Student: Let me set out the two sequences first. The target is a kinase domain annotated as proto-oncogene tyrosine-protein kinase ROS, from Rhizoctonia solani.
Target: MDQSIRWAAPELLEGREAPTDKGDIYSLGMTILEVLTGSQPYAGIDALTALENIISGKLPERPEKYLPSGSKPADLLWSLLNDCWAYDPQQRPAAAKVQDKLGSLVAKFTQEFSAGV
The starting binder is an antibody Fv, a heavy and a light variable domain, with each chain numbered sequentially from its first residue.
Starting design: VH: EVQLQESGPSLVKPSQTLSLTCSVTGDSVTSGLWSWIRKFPGNKLEYMGYINFRGDTVYHPSLKSRISITRDTSKNQYYLQLNSVTTEDTATYYCASGQGFVWGAGTTVTVSS VL: DIVLTQSPATLSVTPGDSVSLSCRASQSVSFKLHWYQQKSHESPRLLIKYASRLESGIPSRFSGSGSGTDFTLSINSVETEDFGMYFCQQLHRWPFTFGGGTKLEIK

Modelled complex:
Amino acid sequence: MDQSIRWAAPELLEGREAPTDKGDIYSLGMTILEVLTGSQPYAGIDALTALENIISGKLPERPEKYLPSGSKPADLLWSLLNDCWAYDPQQRPAAAKVQDKLGSLVAKFTQEFSAGV
Amino acid sequence: EVQLQESGPSLVKPSQTLSLTCSVTGDSVTSGLWSWIRKFPGNKLEYMGYINFRGDTVYHPSLKSRISITRDTSKNQYYLQLNSVTTEDTATYYCASGQGFVWGAGTTVTVSS
Amino acid sequence: DIVLTQSPATLSVTPGDSVSLSCRASQSVSFKLHWYQQKSHESPRLLIKYASRLESGIPSRFSGSGSGTDFTLSINSVETEDFGMYFCQQLHRWPFTFGGGTKLEIK
């Protein structure tokens, strides 16, 4: 019983690579999704099906309730999560870049909320 | 239901390139993961590698310099290319969905002069 | 690479017997072990995934057990269509590997 399967990168679940910072970026993306939704990744799907989704590169569904399509900050955050989940570890952003983009998104969300609400 | 069928030459000369096609029905090659597996004389199986729905590939380390797995999504096919074959590449070649969930019928390839 | 050793190499039985086939890994593969059947002139068929999960459409006389390094495929009351080769496969560490197989044959 390994409760961390849903946060693990495909290369780790297949034992292709030892743990690296790029595997941590994949897990960070899953943690951000969990924080946003209050639910584990692949909620409602059994653990083995979630494993198979990760291995095949099938990503979590976009949580429209929390990240509505057409909201610019939400679209950008969803794009960042998809970057964190790149199947090839070498295509994933570094931790500093993820932090910078999250900071920029918070600023843009605050600016747009103040301007349009 | 998912069905897979291999096609290609049954005889290839040493140093040539082995090229095989897997035709898929009942599912899309843009969904999930698609494998090539071979069975040597003497019942030894080897998992050669896969291509996923986004086109990413993962190859067996011993084949990495010689193997290429590609796909044509408009034909719902994926392909194996194995360069510089030797008699040791004589085997029955299978395509399979996932990491071996559904297998094709298999095609026997002999590498011989 | 992880080596999977299947034993026995050949198992001769009479229909109606119950049998167990062994797959032993050179290091832990956790639960990530699949079992396949291959009859003469057929392609492999997945029977059991993840050590113990029976694949849809496979008769309930097949079952799998074990974890780590020691795995068993059991067949309760062997039927005539069950004769053939059985392979295990590990999916825990790349490259994925198969066992050498067990031939189940009529006594």
């Amino acid at each position: 019983m390994d409760q961390s399967i849903r946060w693990a990168a495909p290369e780790l679940l297949e034992g292709r690579e030892a743990p690296t910072d790029k595997g941590d970026i994949y897990s960070l993306g899953m943690t951000i999704l969990e924080v946003l939704t209050g639910s584990q990744p692949y909620a409602g799907i059994d653990a083995l099906t979630a494993l198979e989704n990760i291995i095949s590169g099938k990503l979590p569904e976009r949580p429209e309730k929390y990240l509505p399509s057409g909201s610019k900050p939400a679209d950008l955050l969803w794009s960042l999560l998809n970057d964190c989940w790149a199947y090839d570890p070498q295509q994933r952003p570094a931790a500093a870049k993820v932090q910078d983009k999250l900071g920029s998104l918070v600023a843009k969300f605050t600016q747009e909320f103040s301007a349009g609400v | 239901e998912v069905q897979l069928q291999e096609s290609g030459p049954s005889l290839v000369k040493p140093s040539q390139t082995l090229s095989l096609t897997c035709s898929v029905t009942g599912d899309s090659v843009t969904s999930g993961l698609w494998s090539w597996i071979r069975k040597f004389p003497g019942n030894k199986l080897e998992y050669m590698g896969y291509i996923n729905f986004r086109g990413d590939t993962v190859y067996h380390p011993s084949l990495k310099s010689r193997i290429s797995i590609t796909r044509d999504t408009s034909k719902n096919q994926y392909y194996l290319q194995l360069n510089s074959v030797t008699t040791e590449d004589t085997a029955t070649y299978y395509c399979a969905s996932g990491q071996g969930f559904v297998w094709g019928a298999g095609t026997t390839v002999t590498v011989s002069s | 690479d992880i080596v999977l050793t299947q034993s026995p190499a050949t198992l001769s039985v009479t229909p109606g017997d119950s049998v167990s086939l062994s797959c032993r890994a050179s290091q832990s593969v956790s639960f990530k072990l699949h079992w396949y059947q291959q009859k003469s002139h057929e392609s492999p068929r997945l029977l059991i995934k993840y050590a113990s999960r029976l694949e849809s459409g496979i008769p309930s006389r097949f079952s799998g057990s074990g974890s780590g390094t020691d795995f068993t495929l059991s067949i309760n009351s062997v039927e005539t269509e069950d004769f053939g080769m059985y392979f295990c496969q590990q999916l825990h560490r790349w490259p994925f590997t198969f066992g050498g197989g067990t031939k189940l044959e009529i006594k």
Where on the target does it sit?

Tutor: On a patch built from the target's helix residues L13, E14, L48, L51, E52, I55, S56 and W85, and its loop residues G15, R16, D46, G57, K58, L59, A86 and Y87. The patch mixes greasy side chains, two acids in E14 and E52, and exposed loop backbone. In the starting model, heavy Y50 bonds to E14, R16 and Y87, heavy L33 packs on I55 and S56, and light Y50 covers L48, L51 and E52. The structures are computed, and so are the outcomes: each is a structure prediction model's judgement of the interface, with no experiment behind it.

Student: Trial 1 changes two CDR-H3 residues, heavy Q99M and heavy F101H. State whether the pair is favourable or unfavourable for binding.

Tutor: Favourable, by prediction, so both become part of the working design. Q99 had an H-bond to the target's E14, while M99 only grazes E14 and I55. F101 packed on E52, and H101 has no steady contact. The gains lie in CDR-H2, where heavy R54 now bonds to the backbone of G57 and packs on L59. Perhaps the loop settles better, but the contacts don't say which replacement helps.

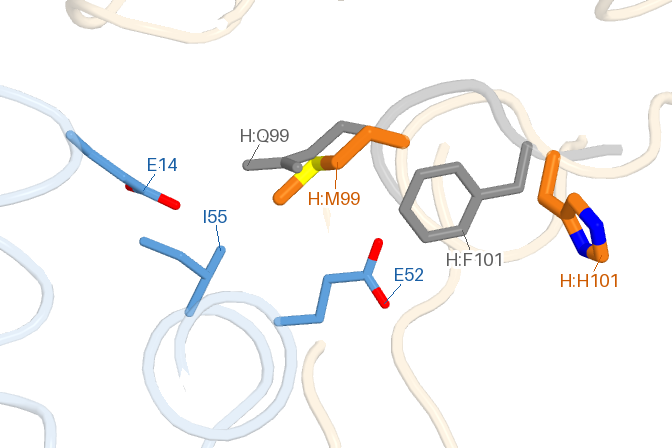
Heavy Q99M and F101H near the target's E14, E52 and I55, with old side chains gray, new ones orange and target residues blue. Only one of the repeated predictions is pictured each time, with dashes for its possible hydrogen bonds; only those that persist from model to model count as bonds in the text.

Student: Trial 2 pairs heavy L33R in CDR-H1 with heavy D56S in CDR-H2. Does this favour binding or disfavour it?

Tutor: It disfavours it, the model predicts, and the working design stays as it was. L33 packs on the target's I55 and S56. R33 forms a salt bridge with E14 and still packs on I55, while S56 of the heavy chain keeps D56's packing on Y87. The new charge pair evidently doesn't make up for what is lost, though this trial can't say which replacement costs more.

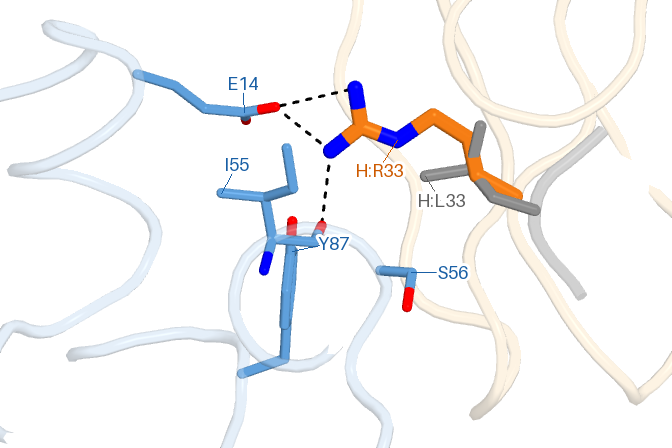
Heavy L33R beside the target's E14, I55, S56 and Y87.

Student: Trial 3 combines heavy M99V with light F31N in CDR-L1. Does it strengthen how the binder holds onto the target?

Tutor: No, predicted binding gets much weaker, and neither replacement is kept. Light F31 packs on the target's M1, L48 and L51, whereas M99 makes only light contact. With both changed, the model can't settle on a way for the antibody to dock, so there are no new contacts to read. Polar asparagine is probably a poor match for that greasy surface, but the two changes aren't separated.

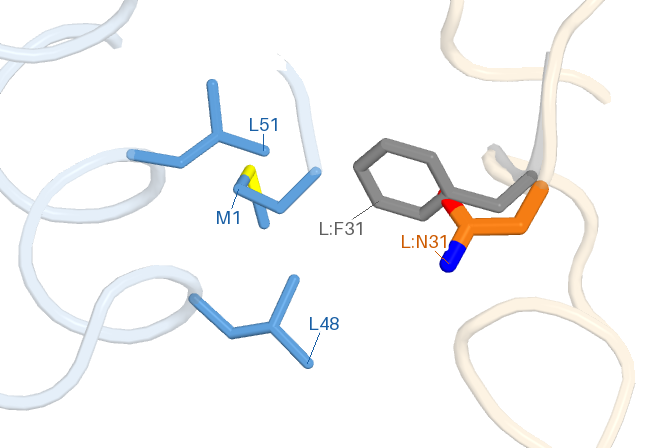
Light F31N, laid onto the earlier design's pose, near the target's M1, L48 and L51.

Student: Trial 4 makes heavy M99L and light R53Y, the latter in CDR-L2. Is this variant better, worse, or the same as the working design for binding the target?

Tutor: About the same, by prediction, so the working design is unchanged. L99 still only brushes I55, and Y53 packs on the target's L48 just as R53 did. Tyrosine can offer L48 a flat surface in place of arginine's long chain, which may be why little changes.

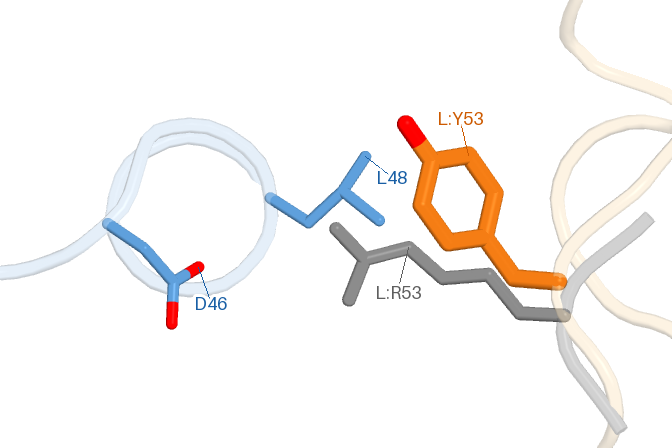
Light R53Y near the target's D46 and L48.

Student: Trial 5 is a single replacement in CDR-L2, light Y50K. If we make it, do we lose affinity?

Tutor: Yes, predicted affinity falls sharply, and Y50 stays. That tyrosine packs on the target's L48 and E52 and also H-bonds to E52. Lysine could in principle pair with the acid, yet the model finds no dependable docking for the variant. The likely reason is that lysine has no aromatic ring to cover the greasy part of the site.

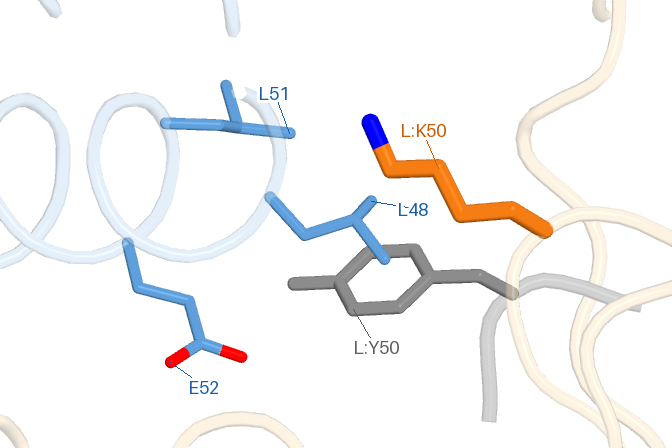
Light Y50K near the target's L48, L51 and E52.

Student: Trial 6 is heavy D56G, in CDR-H2. State whether it is favourable or unfavourable.

Tutor: Strongly unfavourable, according to the model, so D56 remains. D56 packs on the target's Y87, and G56, with no side chain, touches nothing steadily. Neighbours suffer too: heavy Y50 stops packing on Y87, and heavy R54 loses its bond to the backbone of G57. Glycine's flexibility may loosen the loop that holds them.

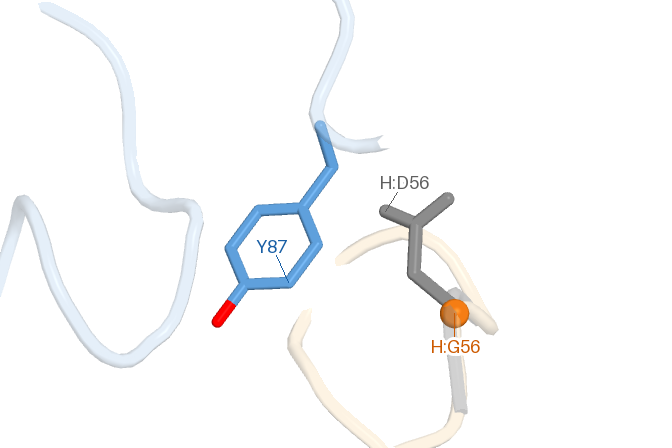
Heavy D56G beside the target's Y87.

Student: Trial 7 changes two neighbours in CDR-H2, heavy F53A and heavy R54Q. Does the pair favour binding or disfavour it?

Tutor: Neither, it seems; the prediction is about level, and the working design stands. A53 keeps the backbone H-bond with the target's S56 but gives up F53's packing on G57 and K58. Q54 still bonds to the backbone of G57, but loses R54's bond to the backbone of W85 and its packing on L59. One change may be offsetting the other, which a pair can't reveal.

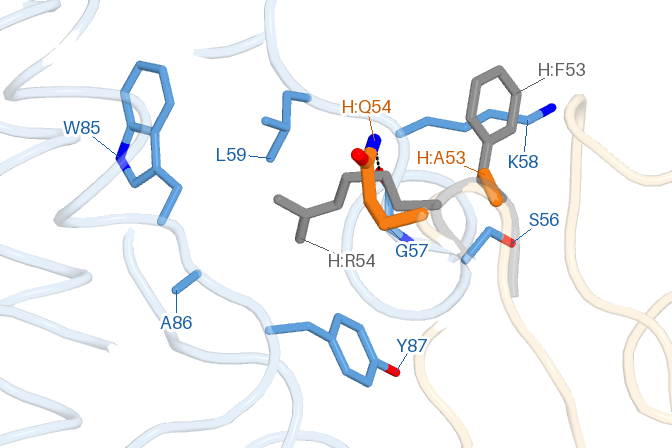
Heavy F53A and R54Q near the target's S56, G57, K58, L59, W85, A86 and Y87.

Student: Trial 8 joins heavy Y50N in CDR-H2 to light R93S in CDR-L3. Does it strengthen the hold on the target?

Tutor: No, binding is predicted to get weaker, and both original residues stay. Heavy Y50 H-bonds to the target's E14 and Y87 and packs on both, while N50 reaches neither steadily. Light position 93 only skims E14 and G15 before and after. The smaller asparagine is the likelier culprit, though the two weren't tested apart here.

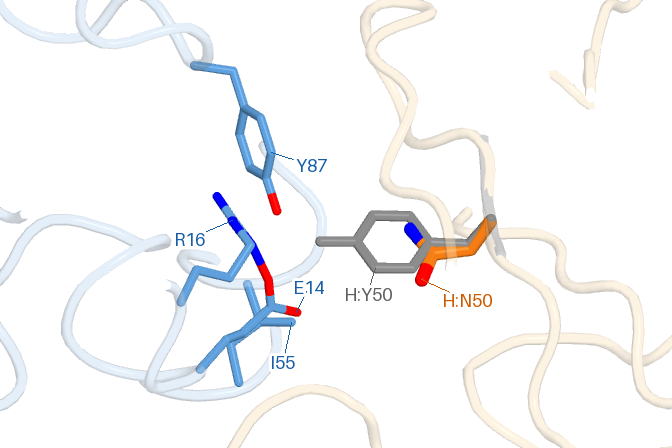
Heavy Y50N near the target's E14, R16, I55 and Y87.

Student: Trial 9 puts phenylalanine at two heavy positions, L33F and Y50F. Is the variant better, worse, or the same as the working design?

Tutor: Far worse, by prediction, and it is set aside. L33 packs on the target's I55 and S56, and Y50 bonds to E14 and Y87. The model gives the double variant no settled docking. F50 lacks the hydroxyl that tyrosine uses for H-bonds, and F33 is bulkier than leucine; either could be responsible.

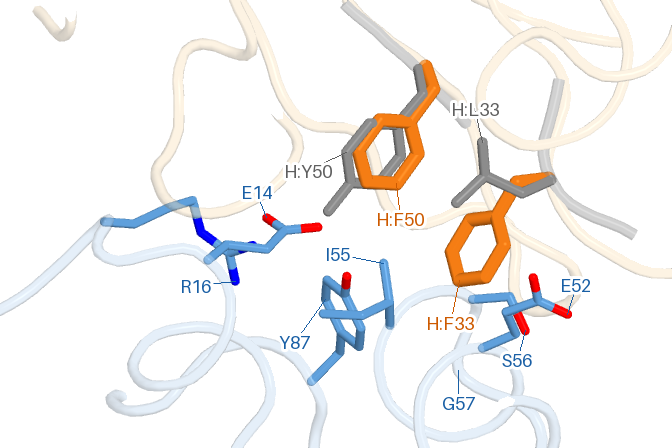
Heavy L33F and Y50F, laid onto the earlier design's pose, near the target's E14, R16, E52, I55, S56, G57 and Y87.

Student: Trial 10 is heavy R54K alone. It keeps the positive charge, so do we lose affinity?

Tutor: Yes, predicted affinity drops a long way, and R54 is retained. R54 bonds to the backbone of the target's G57 and W85 and packs on G57 and L59. K54 merely grazes L59. Charge alone doesn't seem to be enough here; arginine's larger head group can form more H-bonds than lysine's.

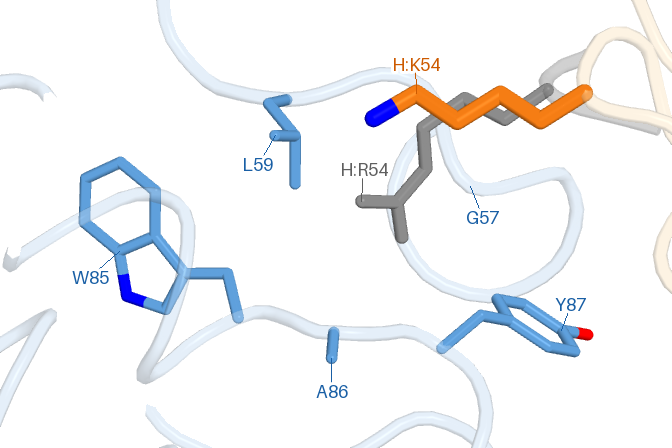
Heavy R54K near the target's G57, L59, W85, A86 and Y87.

Student: Trial 11 makes heavy R54Y together with light R93D. State whether that is favourable or unfavourable.

Tutor: Very unfavourable, the model predicts, so the working design carries on unchanged. No trustworthy docking emerges. Tyrosine at heavy 54 can't replace arginine's several H-bonds, and aspartate at light 93 puts a negative charge near the target's E14. Either may do the harm.

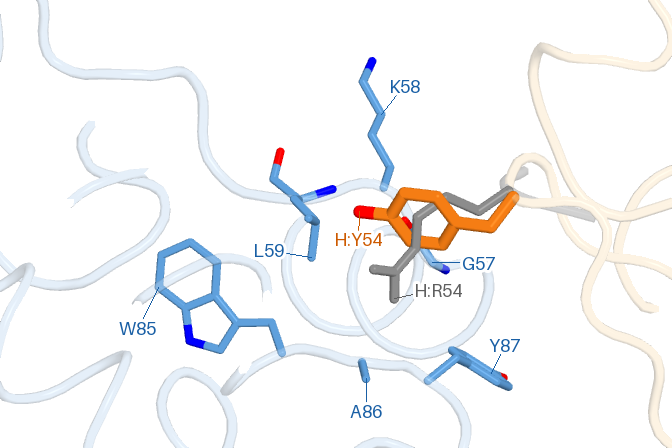
Heavy R54Y, laid onto the earlier design's pose, near the target's G57, K58, L59, W85, A86 and Y87.

Student: Trial 12 combines heavy R54E with light W94F in CDR-L3. Does it favour binding or disfavour it?

Tutor: It disfavours it heavily, by prediction, and nothing is carried forward. Light W94 shares a backbone H-bond with the target's E14 and packs on R16, and heavy R54 grips the backbone of G57 and W85. The variant has no reliable pose. Glutamate reverses arginine's charge, which is probably harmful, but W94F's share is unknown.

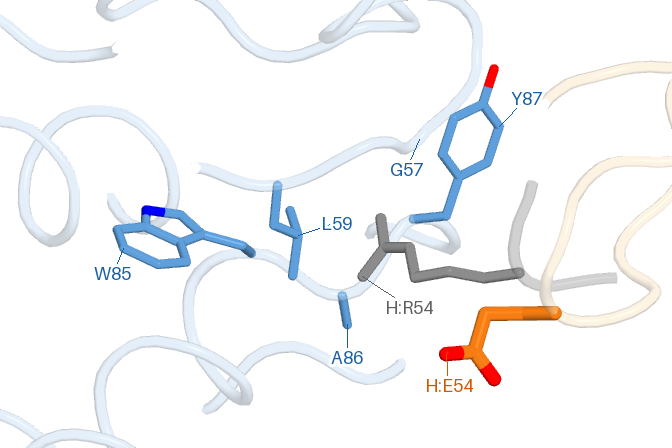
Heavy R54E near the target's G57, L59, W85, A86 and Y87.

Student: Trial 13 returns to heavy L33R, this time by itself. Does it strengthen the hold on the target?

Tutor: No, predicted binding weakens, and L33 stays. R33 again forms a salt bridge with the target's E14, and it bonds to the backbone of I55, but L33's packing on I55 and S56 is gone. Heavy R54 also loses its bond to the backbone of W85. So L33R is costly even without D56S, perhaps because a charged chain suits this greasy spot poorly.

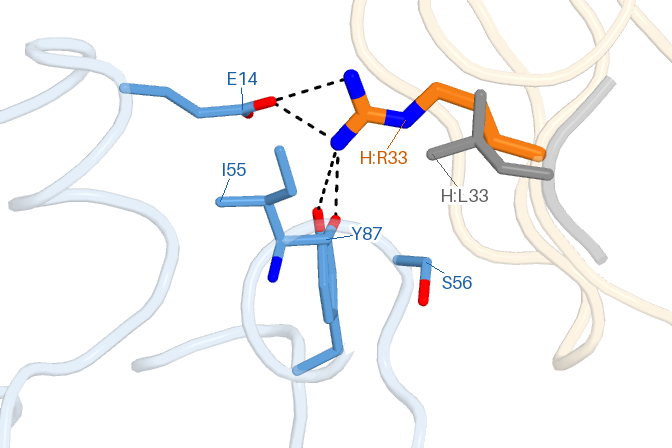
Heavy L33R, as a single replacement, near the target's E14, I55, S56 and Y87.

Student: Trial 14 is heavy F53V in CDR-H2. Is the variant better, worse, or the same as the working design?

Tutor: Better, by prediction, so V53 joins the working design. F53 packs on the target's G57 and K58, and V53 packs on S56 instead. The backbone H-bond with S56 survives. A compact side chain may simply fit more easily beside this loop than a large ring.

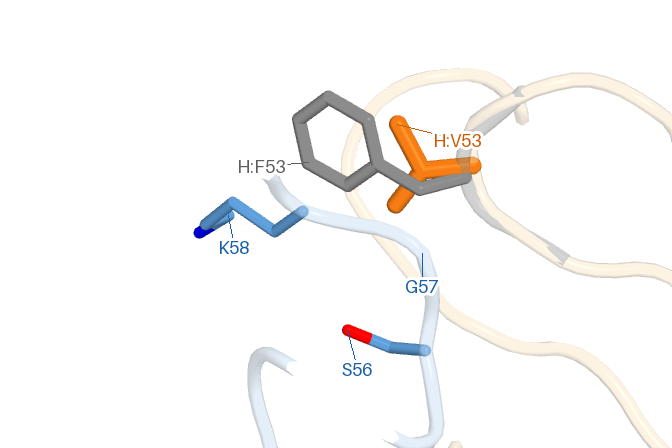
Heavy F53V near the target's S56, G57 and K58.

Student: Trial 15 is light R93Y in CDR-L3. If we make it, do we lose affinity?

Tutor: No, predicted affinity is roughly kept, and with no gain R93 stays. Arginine and tyrosine alike only skim the target's E14 and G15, so the side chain here probably has little to do.

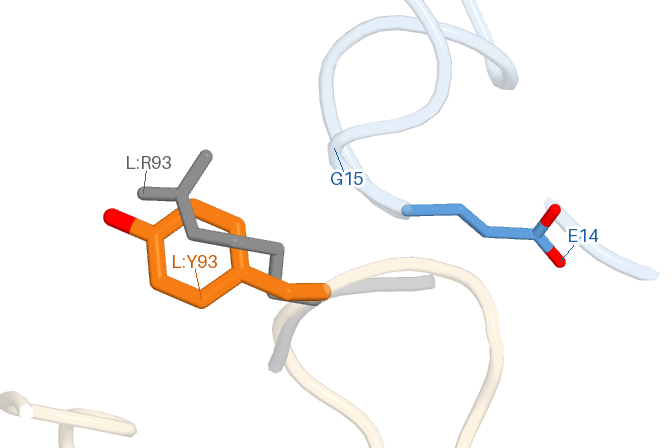
Light R93Y near the target's E14 and G15.

Student: Trial 16 pairs light Y50I with light W94D. State whether it is favourable or unfavourable.

Tutor: Markedly unfavourable, by prediction, and the working design holds. Y50 packs on the target's L48, L51 and E52 and bonds to E52; W94 packs on R16. The model can't place the variant with confidence. Isoleucine is greasy but has no ring and no hydroxyl, which may matter, though W94D could be to blame as well.

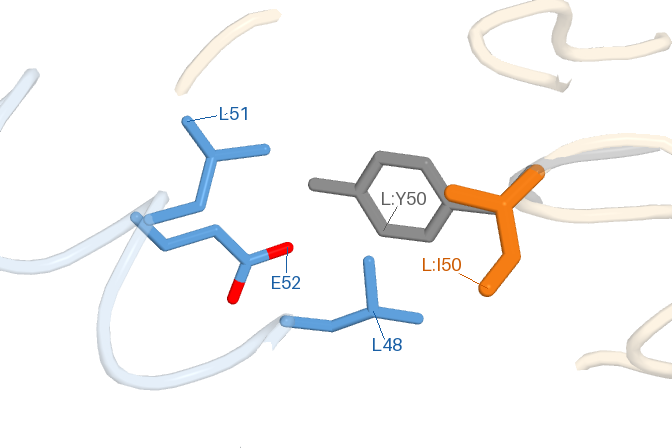
Light Y50I, laid onto the earlier design's pose, near the target's L48, L51 and E52.

Student: Trial 17 is heavy R54N on its own. Does it favour binding or disfavour it?

Tutor: It disfavours it, the model predicts, so R54 is kept. N54 still bonds to the backbone of the target's G57, but the bond to W85's backbone and the packing on L59 disappear. Asparagine is probably too short to do all of arginine's work.

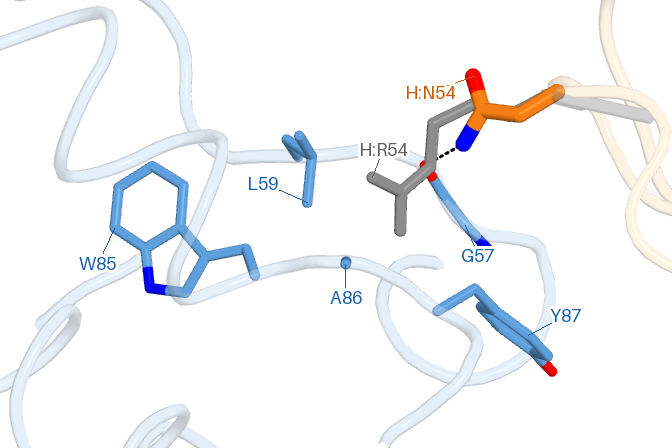
Heavy R54N near the target's G57, L59, W85, A86 and Y87.

Student: Trial 18 is light W94N, also alone. Does it strengthen the hold on the target?

Tutor: No, binding is predicted to weaken, and W94 stays. The contacts don't explain this: N94 keeps both the backbone H-bond with the target's E14 and the packing on R16. Losing tryptophan's broad aromatic surface may matter, but that is a guess.

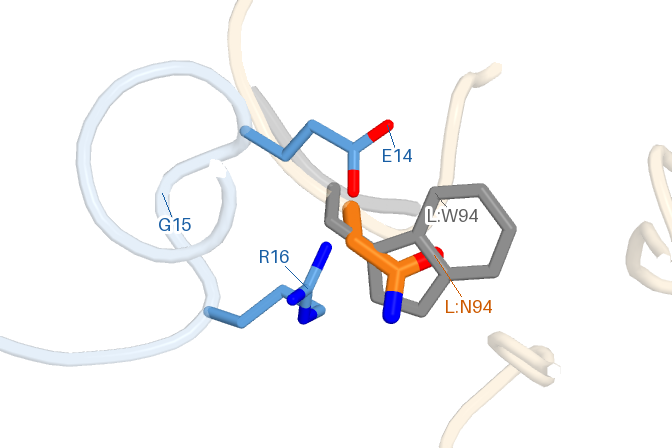
Light W94N near the target's E14, G15 and R16.

Student: So which design ends up best?

Tutor: The one from trial 14, which carries heavy Q99M, F101H and F53V and is predicted to be far better than the start.
Final design: VH: EVQLQESGPSLVKPSQTLSLTCSVTGDSVTSGLWSWIRKFPGNKLEYMGYINVRGDTVYHPSLKSRISITRDTSKNQYYLQLNSVTTEDTATYYCASGMGHVWGAGTTVTVSS VL: DIVLTQSPATLSVTPGDSVSLSCRASQSVSFKLHWYQQKSHESPRLLIKYASRLESGIPSRFSGSGSGTDFTLSINSVETEDFGMYFCQQLHRWPFTFGGGTKLEIK

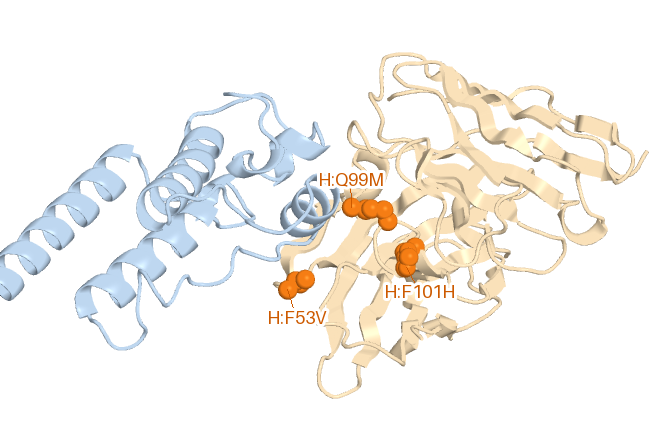
The whole final complex, with the target pale blue, the binder pale orange and the side chains that differ from the start as orange spheres.

Student: What does this target want from a binder, then?

Tutor: The predictions favour a tyrosine at light 50, lying over the target's L48 and L51 and bonding to E52; lysine there fails badly by itself. They favour an arginine at heavy 54, reaching the backbone of G57 and W85. Lysine and asparagine both fall short alone, and glutamine only held level alongside F53A.

Heavy 33 calls for a greasy side chain of leucine's size against I55 and S56. Arginine is worse there even with a salt bridge to E14, and phenylalanine is in doubt because it came with Y50F. Heavy 50 seems to want tyrosine's ring and hydroxyl for E14 and Y87, though its replacements were never tested alone. Heavy 56 needs a side chain against Y87, so avoid glycine; serine remains unresolved. At heavy 53, compact valine beats phenylalanine.

On the light chain, tryptophan at 94 is preferred over asparagine, and an aromatic at 31 looks sensible against L48, with less certainty. Light 93 tolerates tyrosine, so it is a freer position, but aspartate there is suspect. In CDR-H3, methionine at 99 and histidine at 101 help as a pair, and their separate shares are unknown. Above all, don't expect a new charge pair to repay lost packing or lost bonds to the loop backbone.